# Designing an antibody against a Clostridium polyketide cyclase

This site on a Clostridium polyketide cyclase poses a problem of mixed chemistry. Acidic and basic side chains lie beside hydrophobic ones across its strands, so a binder must cover the nonpolar patches while accommodating nearby charges.

Target sequence: MYKFKNSIFIRKDINEVFNFYTDFKRFCTVWNDILSINKITEGPLTKGSKYENIIIHNGKDFKFNSEIIDIIENHRFIFSTIKYGVKVVYNYEFEVLTKGTLISFRGDVMFNDYPEDLSKDIFDVIVEEDENHLKLIKAYLESNEEIAI

Starting antibody Fv: VH: DVQLQESGPSLVKPSQTLSLTCSVTGDSVTDDVWSWIRKFPGNRLEYMGYVLEDGDTDYNPSLKSRISITRDTSKNQYYLDLNSVTTEDTATYYCANRNGDYWGQGTLVTVSA VL: DIVLTQSPATLSVTPGNSVSLSCRASQSVDERLHWYQQKSHESPRLLIKFVNDLESGIPSRFSGSGSGTDFTLSINSVETEDFGMYFCQQRLSPFYTFGGGTKLEIK

Predicted complex (target, then binder):
């Protein structure tokens, strides 16, 4: 299992930042070439909610699943994905600072039937992609409020 | 693995500026929010302030007129300056990331004539 | 400032016995209450976040409980490596505050 951490400060109120994450269909669209996001489980977003996502990879459709592991309003949002036999658990923690919201991120990456060298290379890609996703989310959220602040 | 290490003088005279360095390895100083915390004799802890990923800072109001936190991204370091110290500033000073996952070993600074 | 009051100041215990440490906040902290351990000559170590979430690598004999203004750290069957200082911390405000600490020592 590989682990990584990151953080990002967003100059936005914690309710707005957290609500972006819990609008999971929109949150996942910041993530690359997503074709569709479909909730598999019935009812509102809660622990155990599952989604089927379809992306384009090398010109072909690829399915992967997401599951909500934990959700605590304005505190914590945890979900997992499984893509190409790689499971990633994304842990987001939210904190109010004087000028906005701090997101503290932790990722756990688990490989099934991968050689160690290949696992490390894939892990490095995941870390870079997640860093880019955090930056995109920050840019999106802060652009929506720049006219008021 | 991320490691933090404080450095600076162990003795400072009253009215001088206390200056400390935190050296960060295993992470970039631009990739987290970094803090200074001190522990007084008698085990009272005080959160002094922090520097954000973009270099902006915020300080505990109790220290606002005396404290400055800066950084040098090329050296991967951040700094504490505390002006006009008195014997009541004698404490063990820690650098740490905001989330409290990583702490330096702490450095005792004594303010004495 | 949010004041955290820890009691008792010192707690003497024989290894193998269980203990509870109290932390009371001057106002509700919305479960943003965390616990640190600091052994002699060491840096603080985060034990528990958000009242009851054990950090990775922390033994299961540690647990936390409480809500609002009253919080408890419990250690089932204290081991010799558990002796040291314990601090609670609130993270509701941007400038964290800490309790005065409880010293756990061998009886």
């Amino acid at each position: 299992m590989y682990k990584f951490k990151n953080s990002i400060f967003i100059r936005k109120d914690i309710n707005e930042v957290f609500n972006f994450y819990t609008d999971f269909k929109r949150f996942c669209t910041v993530w690359n070439d997503i074709l569709s996001i479909n909730k598999i489980t019935e009812g509102p977003l809660t622990k155990g909610s599952k989604y089927e996502n379809i992306i384009i990879h090398n010109g072909k459709d690829f399915k992967f699943n997401s599951e909500i592991i934990d959700i605590i309003e304005n505190h914590r949002f945890i979900f997992s994905t499984i893509k190409y036999g790689v499971k990633v658990v994304y842990n987001y923690e939210f904190e109010v600072l004087t000028k906005g919201t701090l997101i503290s991120f932790r990722g756990d990456v688990m490989f099934n039937d991968y050689p160690e060298d290949l696992s490390k290379d894939i892990f490095d890609v995941i870390v870079e992609e997640d860093e880019n996703h955090l930056k995109l989310i920050k840019a999106y959220l802060e652009s929506n409020e720049e006219i008021a602040i | 693995d991320v490691q933090l290490q404080e450095s600076g003088p162990s003795l400072v005279k009253p009215s001088q500026t206390l200056s400390l360095t935190c050296s960060v390895t295993g992470d970039s100083v631009t990739d987290d929010v970094w803090s200074w915390i001190r522990k007084f004799p008698g085990n009272r802890l005080e959160y002094m302030g922090y520097v954000l990923e973009d270099g902006d800072t915020d300080y505990n109001p109790s220290l606002k007129s005396r404290i400055s936190i800066t950084r040098d991204t090329s050296k991967n370091q951040y700094y504490l300056d505390l002006n006009s110290v008195t014997t009541e500033d004698t404490a063990t000073y820690y650098c740490a990331n905001r989330n409290g996952d990583y702490w330096g070993q702490g450095t005792l600074v004594t303010v004495s004539a | 400032d949010i004041v955290l009051t820890q009691s008792p100041a010192t707690l003497s215990v024989t290894p193998g016995n269980s203990v509870s440490l109290s932390c009371r906040a001057s106002q509700s902290v919305d479960e943003r209450l965390h616990w640190y351990q600091q052994k002699s000559h060491e840096s603080p170590r985060l034990l528990i976040k958000f009242v009851n979430d054990l950090e990775s690598g922390i033994p299961s004999r540690f647990s936390g409980s409480g809500s609002g203004t009253d919080f408890t750290l419990s250690i089932n069957s204290v081991e010799t490596e558990d002796f040291g200082m314990y601090f609670c911390q609130q993270r509701l405000s941007p400038f964290y505050t800490f309790g005065g600490g409880t010293k756990l020592e061998i009886k």

All structures and binding effects here are computed, and none is measured. Numbering runs sequentially along each chain. Antibody residues are labelled heavy-chain or light-chain, and the others belong to the target. Each design is built on and compared with the current lead, initially the starting antibody.

## Design 1

What do heavy-chain D54Q and Y102E do together?

Prediction: The pair weakens binding in the model and is dropped. Neutral glutamine gives up the aspartate's salt bridge to target R11, a plausible cost. Heavy-chain Y102 only grazes target K5, and its replacement finds no stable partner.

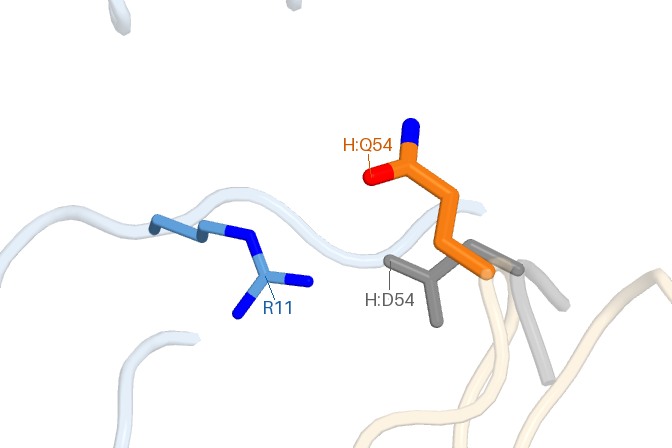
Heavy-chain D54Q beside target R11, with the old side chain gray, the new one orange and target residues blue. Each close-up shows one of several predicted models, with close polar atoms joined by dashes; the description keeps to bonds found in a majority of the models.

## Design 2

How do heavy-chain D31S and Y50I fare?

Prediction: They underperform badly in silico and are discarded. Serine removes a negative charge near target E131, which should help. Isoleucine still packs against target L97, but may fit less well than the broad tyrosine ring. Neither mutation is tested alone.

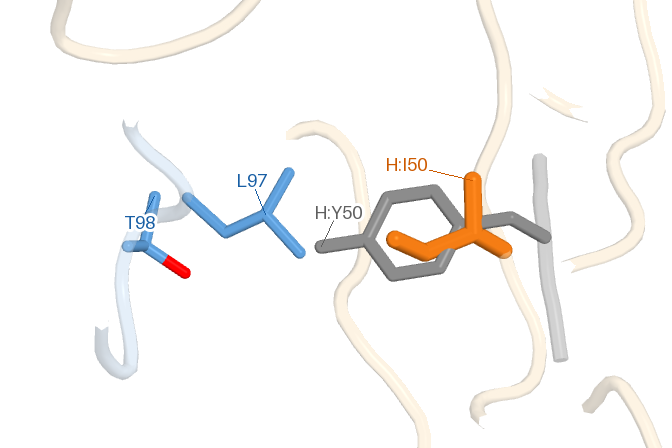
Heavy-chain Y50I with target L97 and T98.

## Design 3

What happens with heavy-chain D58I?

Prediction: The predicted effect is strongly negative, so the lead stays. Aspartate hydrogen-bonds to and packs against target T98. Branched, nonpolar isoleucine cannot offer that hydrogen bond, but the variant yields no reliable pose, leaving the cause uncertain.

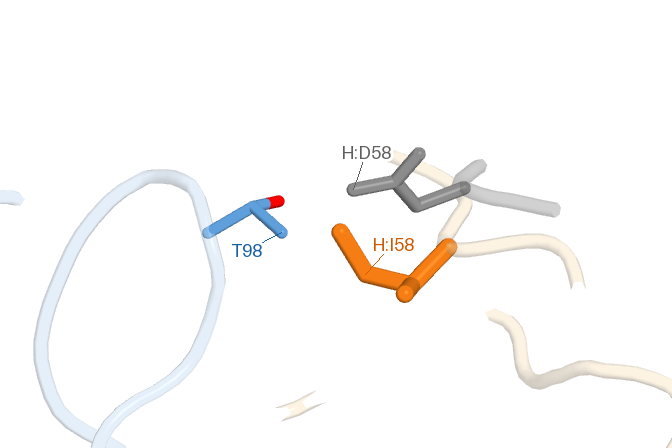
Heavy-chain D58I near target T98, with the variant laid onto the earlier design's pose.

## Design 4

What about heavy-chain D58G with light-chain E31Y?

Prediction: This design is predicted to weaken binding and is set aside. Tyrosine packs against target I72 and H75, where glutamate barely reached H75. Glycine abandons target T98, a loss that may outweigh the new packing.

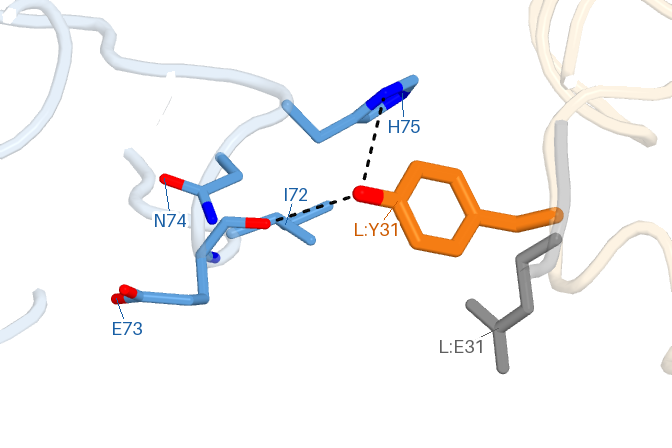
Light-chain E31Y with target I72, E73, N74 and H75.

## Design 5

How does light-chain D30Y change things?

Prediction: Modelled binding weakens sharply, and aspartate stays. The new ring turns a glancing contact with target H75 into packing. However, light-chain F50 loses H75 and heavy-chain R98 loses target L102, suggesting that the added bulk unsettles the interface.

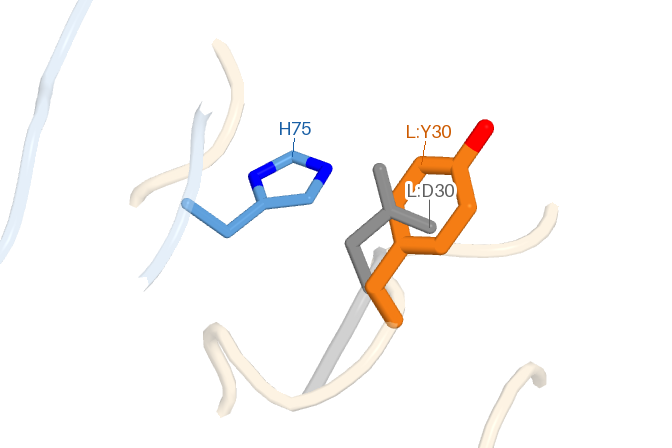
Light-chain D30Y at target H75, with the old binder laid onto the new pose.

## Design 6

What follows from light-chain F50A?

Prediction: It outperforms in silico and becomes the current lead. Phenylalanine in CDR-L2 packs against target H75 and E93, whereas alanine only brushes H75 and R76. Light-chain D53 switches its salt bridge from target R76 to R106. Removing the ring may let this polar region settle more comfortably.

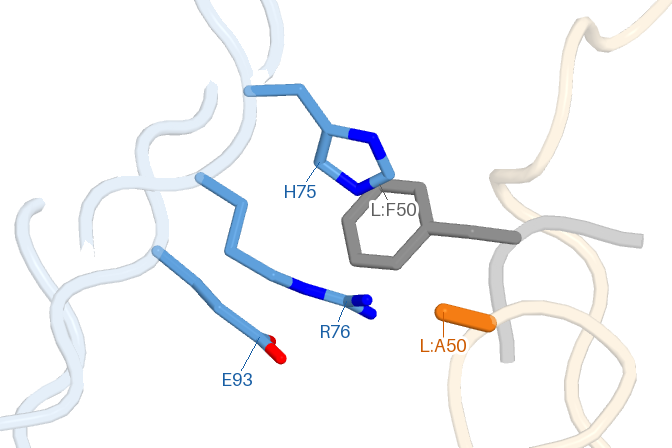
Light-chain F50A with target H75, R76 and E93.

## Design 7

How do heavy-chain E53N and light-chain Y96E compare with the current lead?

Prediction: Their predicted effect is negative, and neither is kept. Asparagine preserves the hydrogen bond to the backbone of target F9. The tyrosine's hydrogen bond and packing with target E95 give way to an acid facing an acid, the likelier problem.

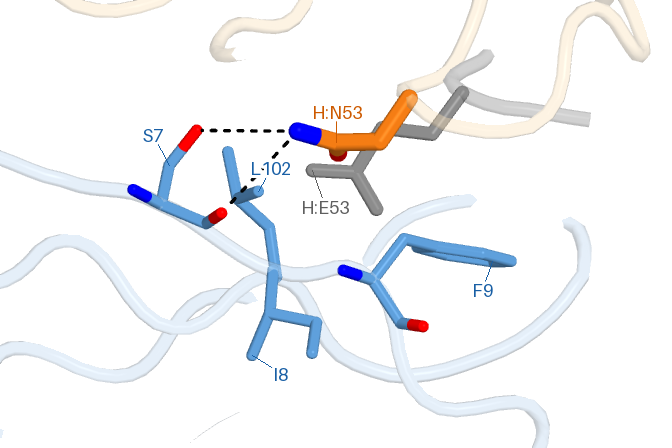
Heavy-chain E53N with target S7, I8, F9 and L102.

## Design 8

What do heavy-chain Y50H and R98F bring?

Prediction: They are predicted to weaken binding greatly and are dropped. Histidine keeps the tyrosine's packing on target L97 but loses its hydrogen bond to T98. Phenylalanine packs against target E95, L97 and L102, yet sacrifices the arginine's salt bridge to E95. Added nonpolar contact apparently cannot repay the polar losses.

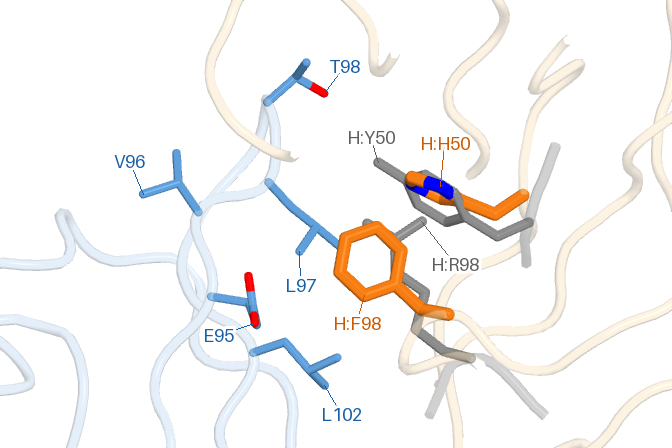
Heavy-chain R98F and Y50H with target E95, V96, L97, T98 and L102.

## Design 9

What is the effect of heavy-chain E53Q and R98H?

Prediction: Together they are predicted to strengthen binding, and both enter the current lead. Glutamine hydrogen-bonds to target S7, replacing the glutamate's bond to the F9 backbone. Histidine in CDR-H3 keeps the packing on target L102 and hydrogen-bonds to E95, which phenylalanine cannot do. Light-chain R91 now supplies a salt bridge to E95, while light-chain Y96 lets go of it. Neither mutation can be credited alone.

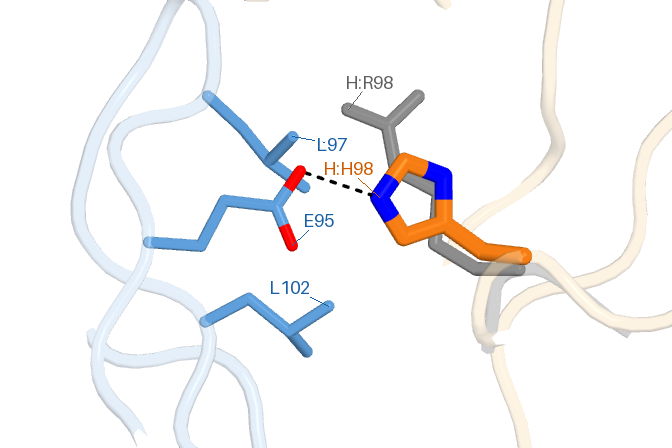
Heavy-chain R98H with target E95, L97 and L102.

## Design 10

Where do heavy-chain D56F and light-chain F95H take the design?

Prediction: The pair underperforms in silico, leaving the lead unchanged. Phenylalanine rests against target R11 but forfeits the aspartate's salt bridges to R11 and K99, which probably favor an acid. The light-chain mutation loses only a faint contact with target T98.

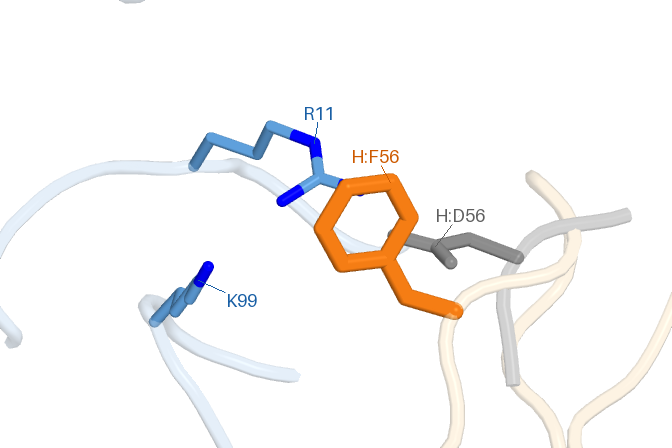
Heavy-chain D56F with target R11 and K99.

## Design 11

What comes of heavy-chain L52T and light-chain R91K?

Prediction: The predicted effect is positive, making this the current lead. Threonine packs against target F9 as leucine did, while lysine gives up the arginine's salt bridge and packing with E95. New packing joins heavy-chain V33 to target L97, heavy-chain Y50 to T98 and heavy-chain Q53 to F9. Smaller side chains may allow a closer fit, although other contacts disappear, including the hydrogen bond from heavy-chain D58 to T98.

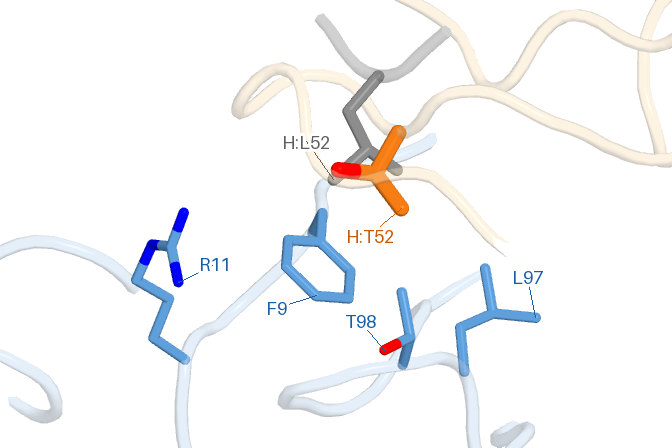
Heavy-chain L52T with target F9, R11, L97 and T98.

## Design 12

How do heavy-chain D32E and light-chain R32H perform?

Prediction: Computed binding is much weaker, so both are discarded. Glutamate retains the hydrogen bond to target S7. Histidine still packs against target H75 but loses the arginine's hydrogen bonds to the N74 and F94 backbone, probably for lack of reach.

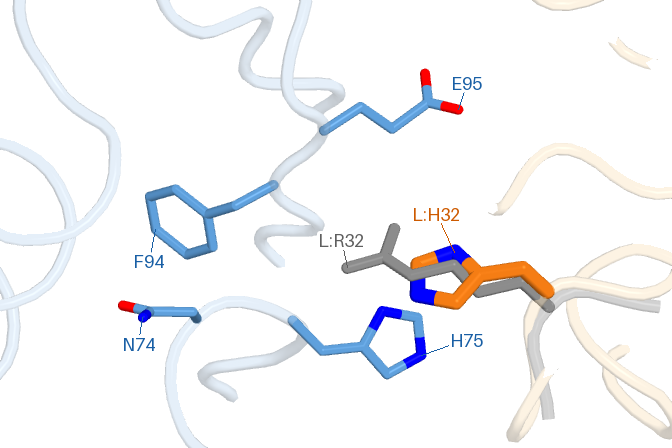
Light-chain R32H with target N74, H75, F94 and E95.

## Design 13

What happens when heavy-chain D54Q accompanies N99I?

Prediction: The design underperforms by a wide margin in silico and is dropped. In the current lead, heavy-chain D54 forms salt bridges with target R11 and K138, despite nearby E142. Glutamine merely packs against the basic pair. Isoleucine likewise replaces a hydrogen bond to target S104 with packing, so either polar loss may contribute.

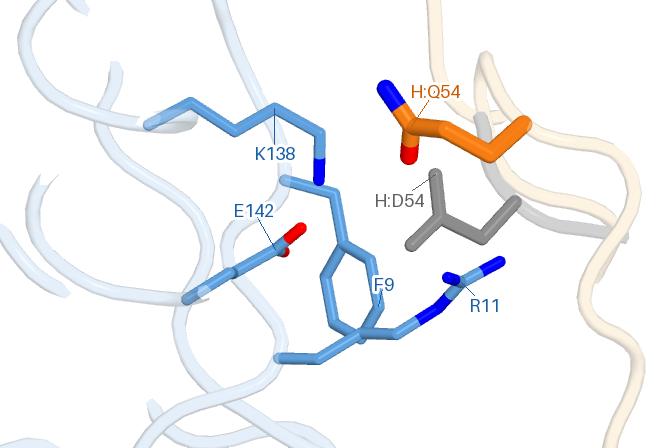
Heavy-chain D54Q with target F9, R11, K138 and E142.

## Design 14

What do light-chain R32S and E55Q change?

Prediction: Their predicted effect is strongly negative, and the lead holds. Serine hydrogen-bonds to target H75 but, like histidine, misses the N74 and F94 backbone. Glutamine loses the glutamate's salt bridge to target K5, another possible cost.

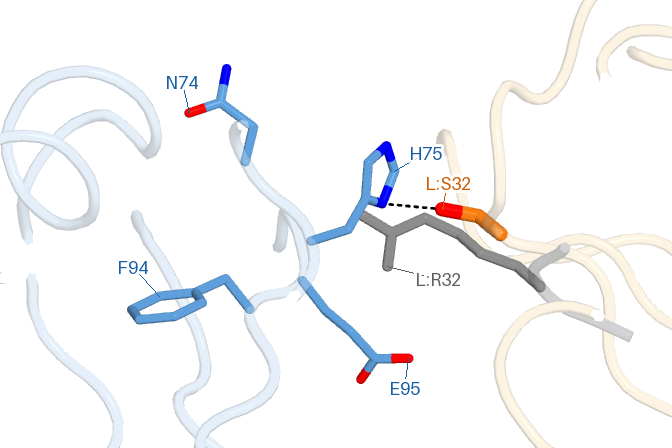
Light-chain R32S with target N74, H75, F94 and E95.

## Design 15

How does heavy-chain D101Y fare?

Prediction: Predicted binding is essentially unchanged, and the lead keeps aspartate. Tyrosine exchanges a salt bridge to target K5 for packing against it. Lysine has a hydrocarbon stem as well as a charged tip, which may let it accept either partner.

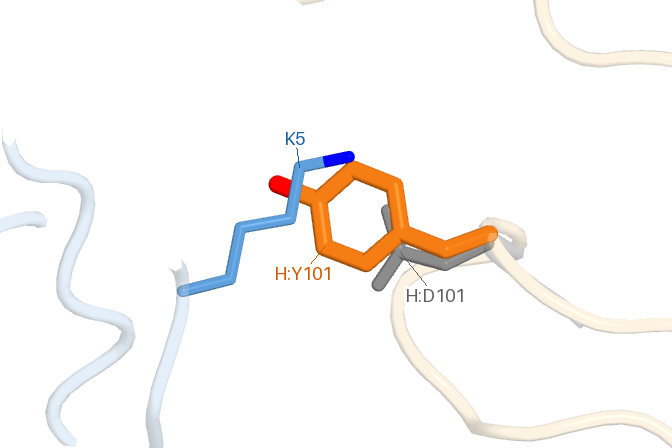
Heavy-chain D101Y with target K5.

## Design 16

What results from heavy-chain D32E and Y50E?

Prediction: This pair is predicted to weaken binding and is not kept. Heavy-chain E32 loses the hydrogen bond to target S7. Heavy-chain E50 scarcely reaches target L97, surrendering the tyrosine's packing on L97 and T98 and its bond to the T98 backbone. A charged group probably suits this leucine poorly.

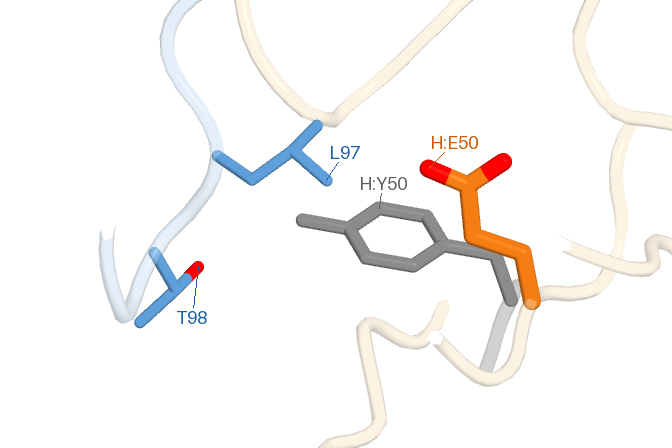
Heavy-chain Y50E with target L97 and T98.

## What this target wants from a binder

Design 11 is the best overall, carrying heavy-chain L52T, E53Q and R98H and light-chain F50A and R91K. It is predicted to bind far more strongly than the start, with a confidently modelled interface.

Final sequence: VH: DVQLQESGPSLVKPSQTLSLTCSVTGDSVTDDVWSWIRKFPGNRLEYMGYVTQDGDTDYNPSLKSRISITRDTSKNQYYLDLNSVTTEDTATYYCANHNGDYWGQGTLVTVSA VL: DIVLTQSPATLSVTPGNSVSLSCRASQSVDERLHWYQQKSHESPRLLIKAVNDLESGIPSRFSGSGSGTDFTLSINSVETEDFGMYFCQQKLSPFYTFGGGTKLEIK

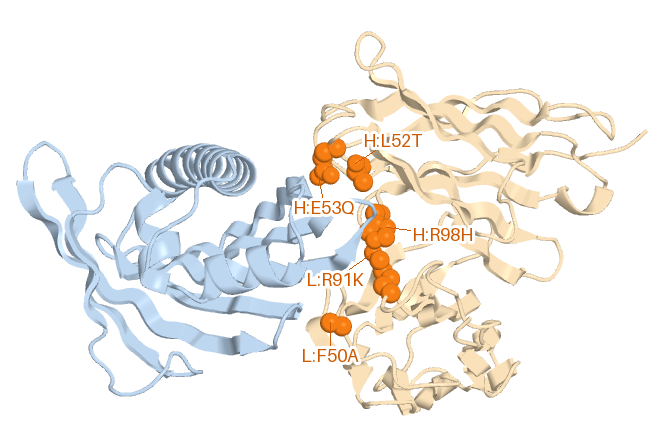
The final complex, with the target pale blue, the binder pale orange and side chains that differ from the start as orange spheres.

The predictions favor acids at heavy-chain 54 and 56, facing target R11, K99 and K138, and aspartate at heavy-chain 58 against T98. Target L97 and L102 are covered by heavy-chain V33, with heavy-chain Y50 spanning L97 and T98. Compact heavy-chain T52 and neutral heavy-chain Q53 pack against F9.

They also favor hydrogen-bonding side chains: heavy-chain H98 at target E95, heavy-chain N99 at S104, heavy-chain D32 at S7, and the long light-chain R32 at the N74 and F94 backbone. Light-chain E55 pairs with target K5, while heavy-chain 101 accepts an acid or tyrosine there. Many of these preferences are inferred from paired mutations and remain tentative.

The predictions argue against bulky rings at light-chain 30 and 50, an acid facing target E95, and shortening light-chain R32. Trading a polar partner for nonpolar contact is usually unfavorable in these models, even when the new side chain touches more of the target.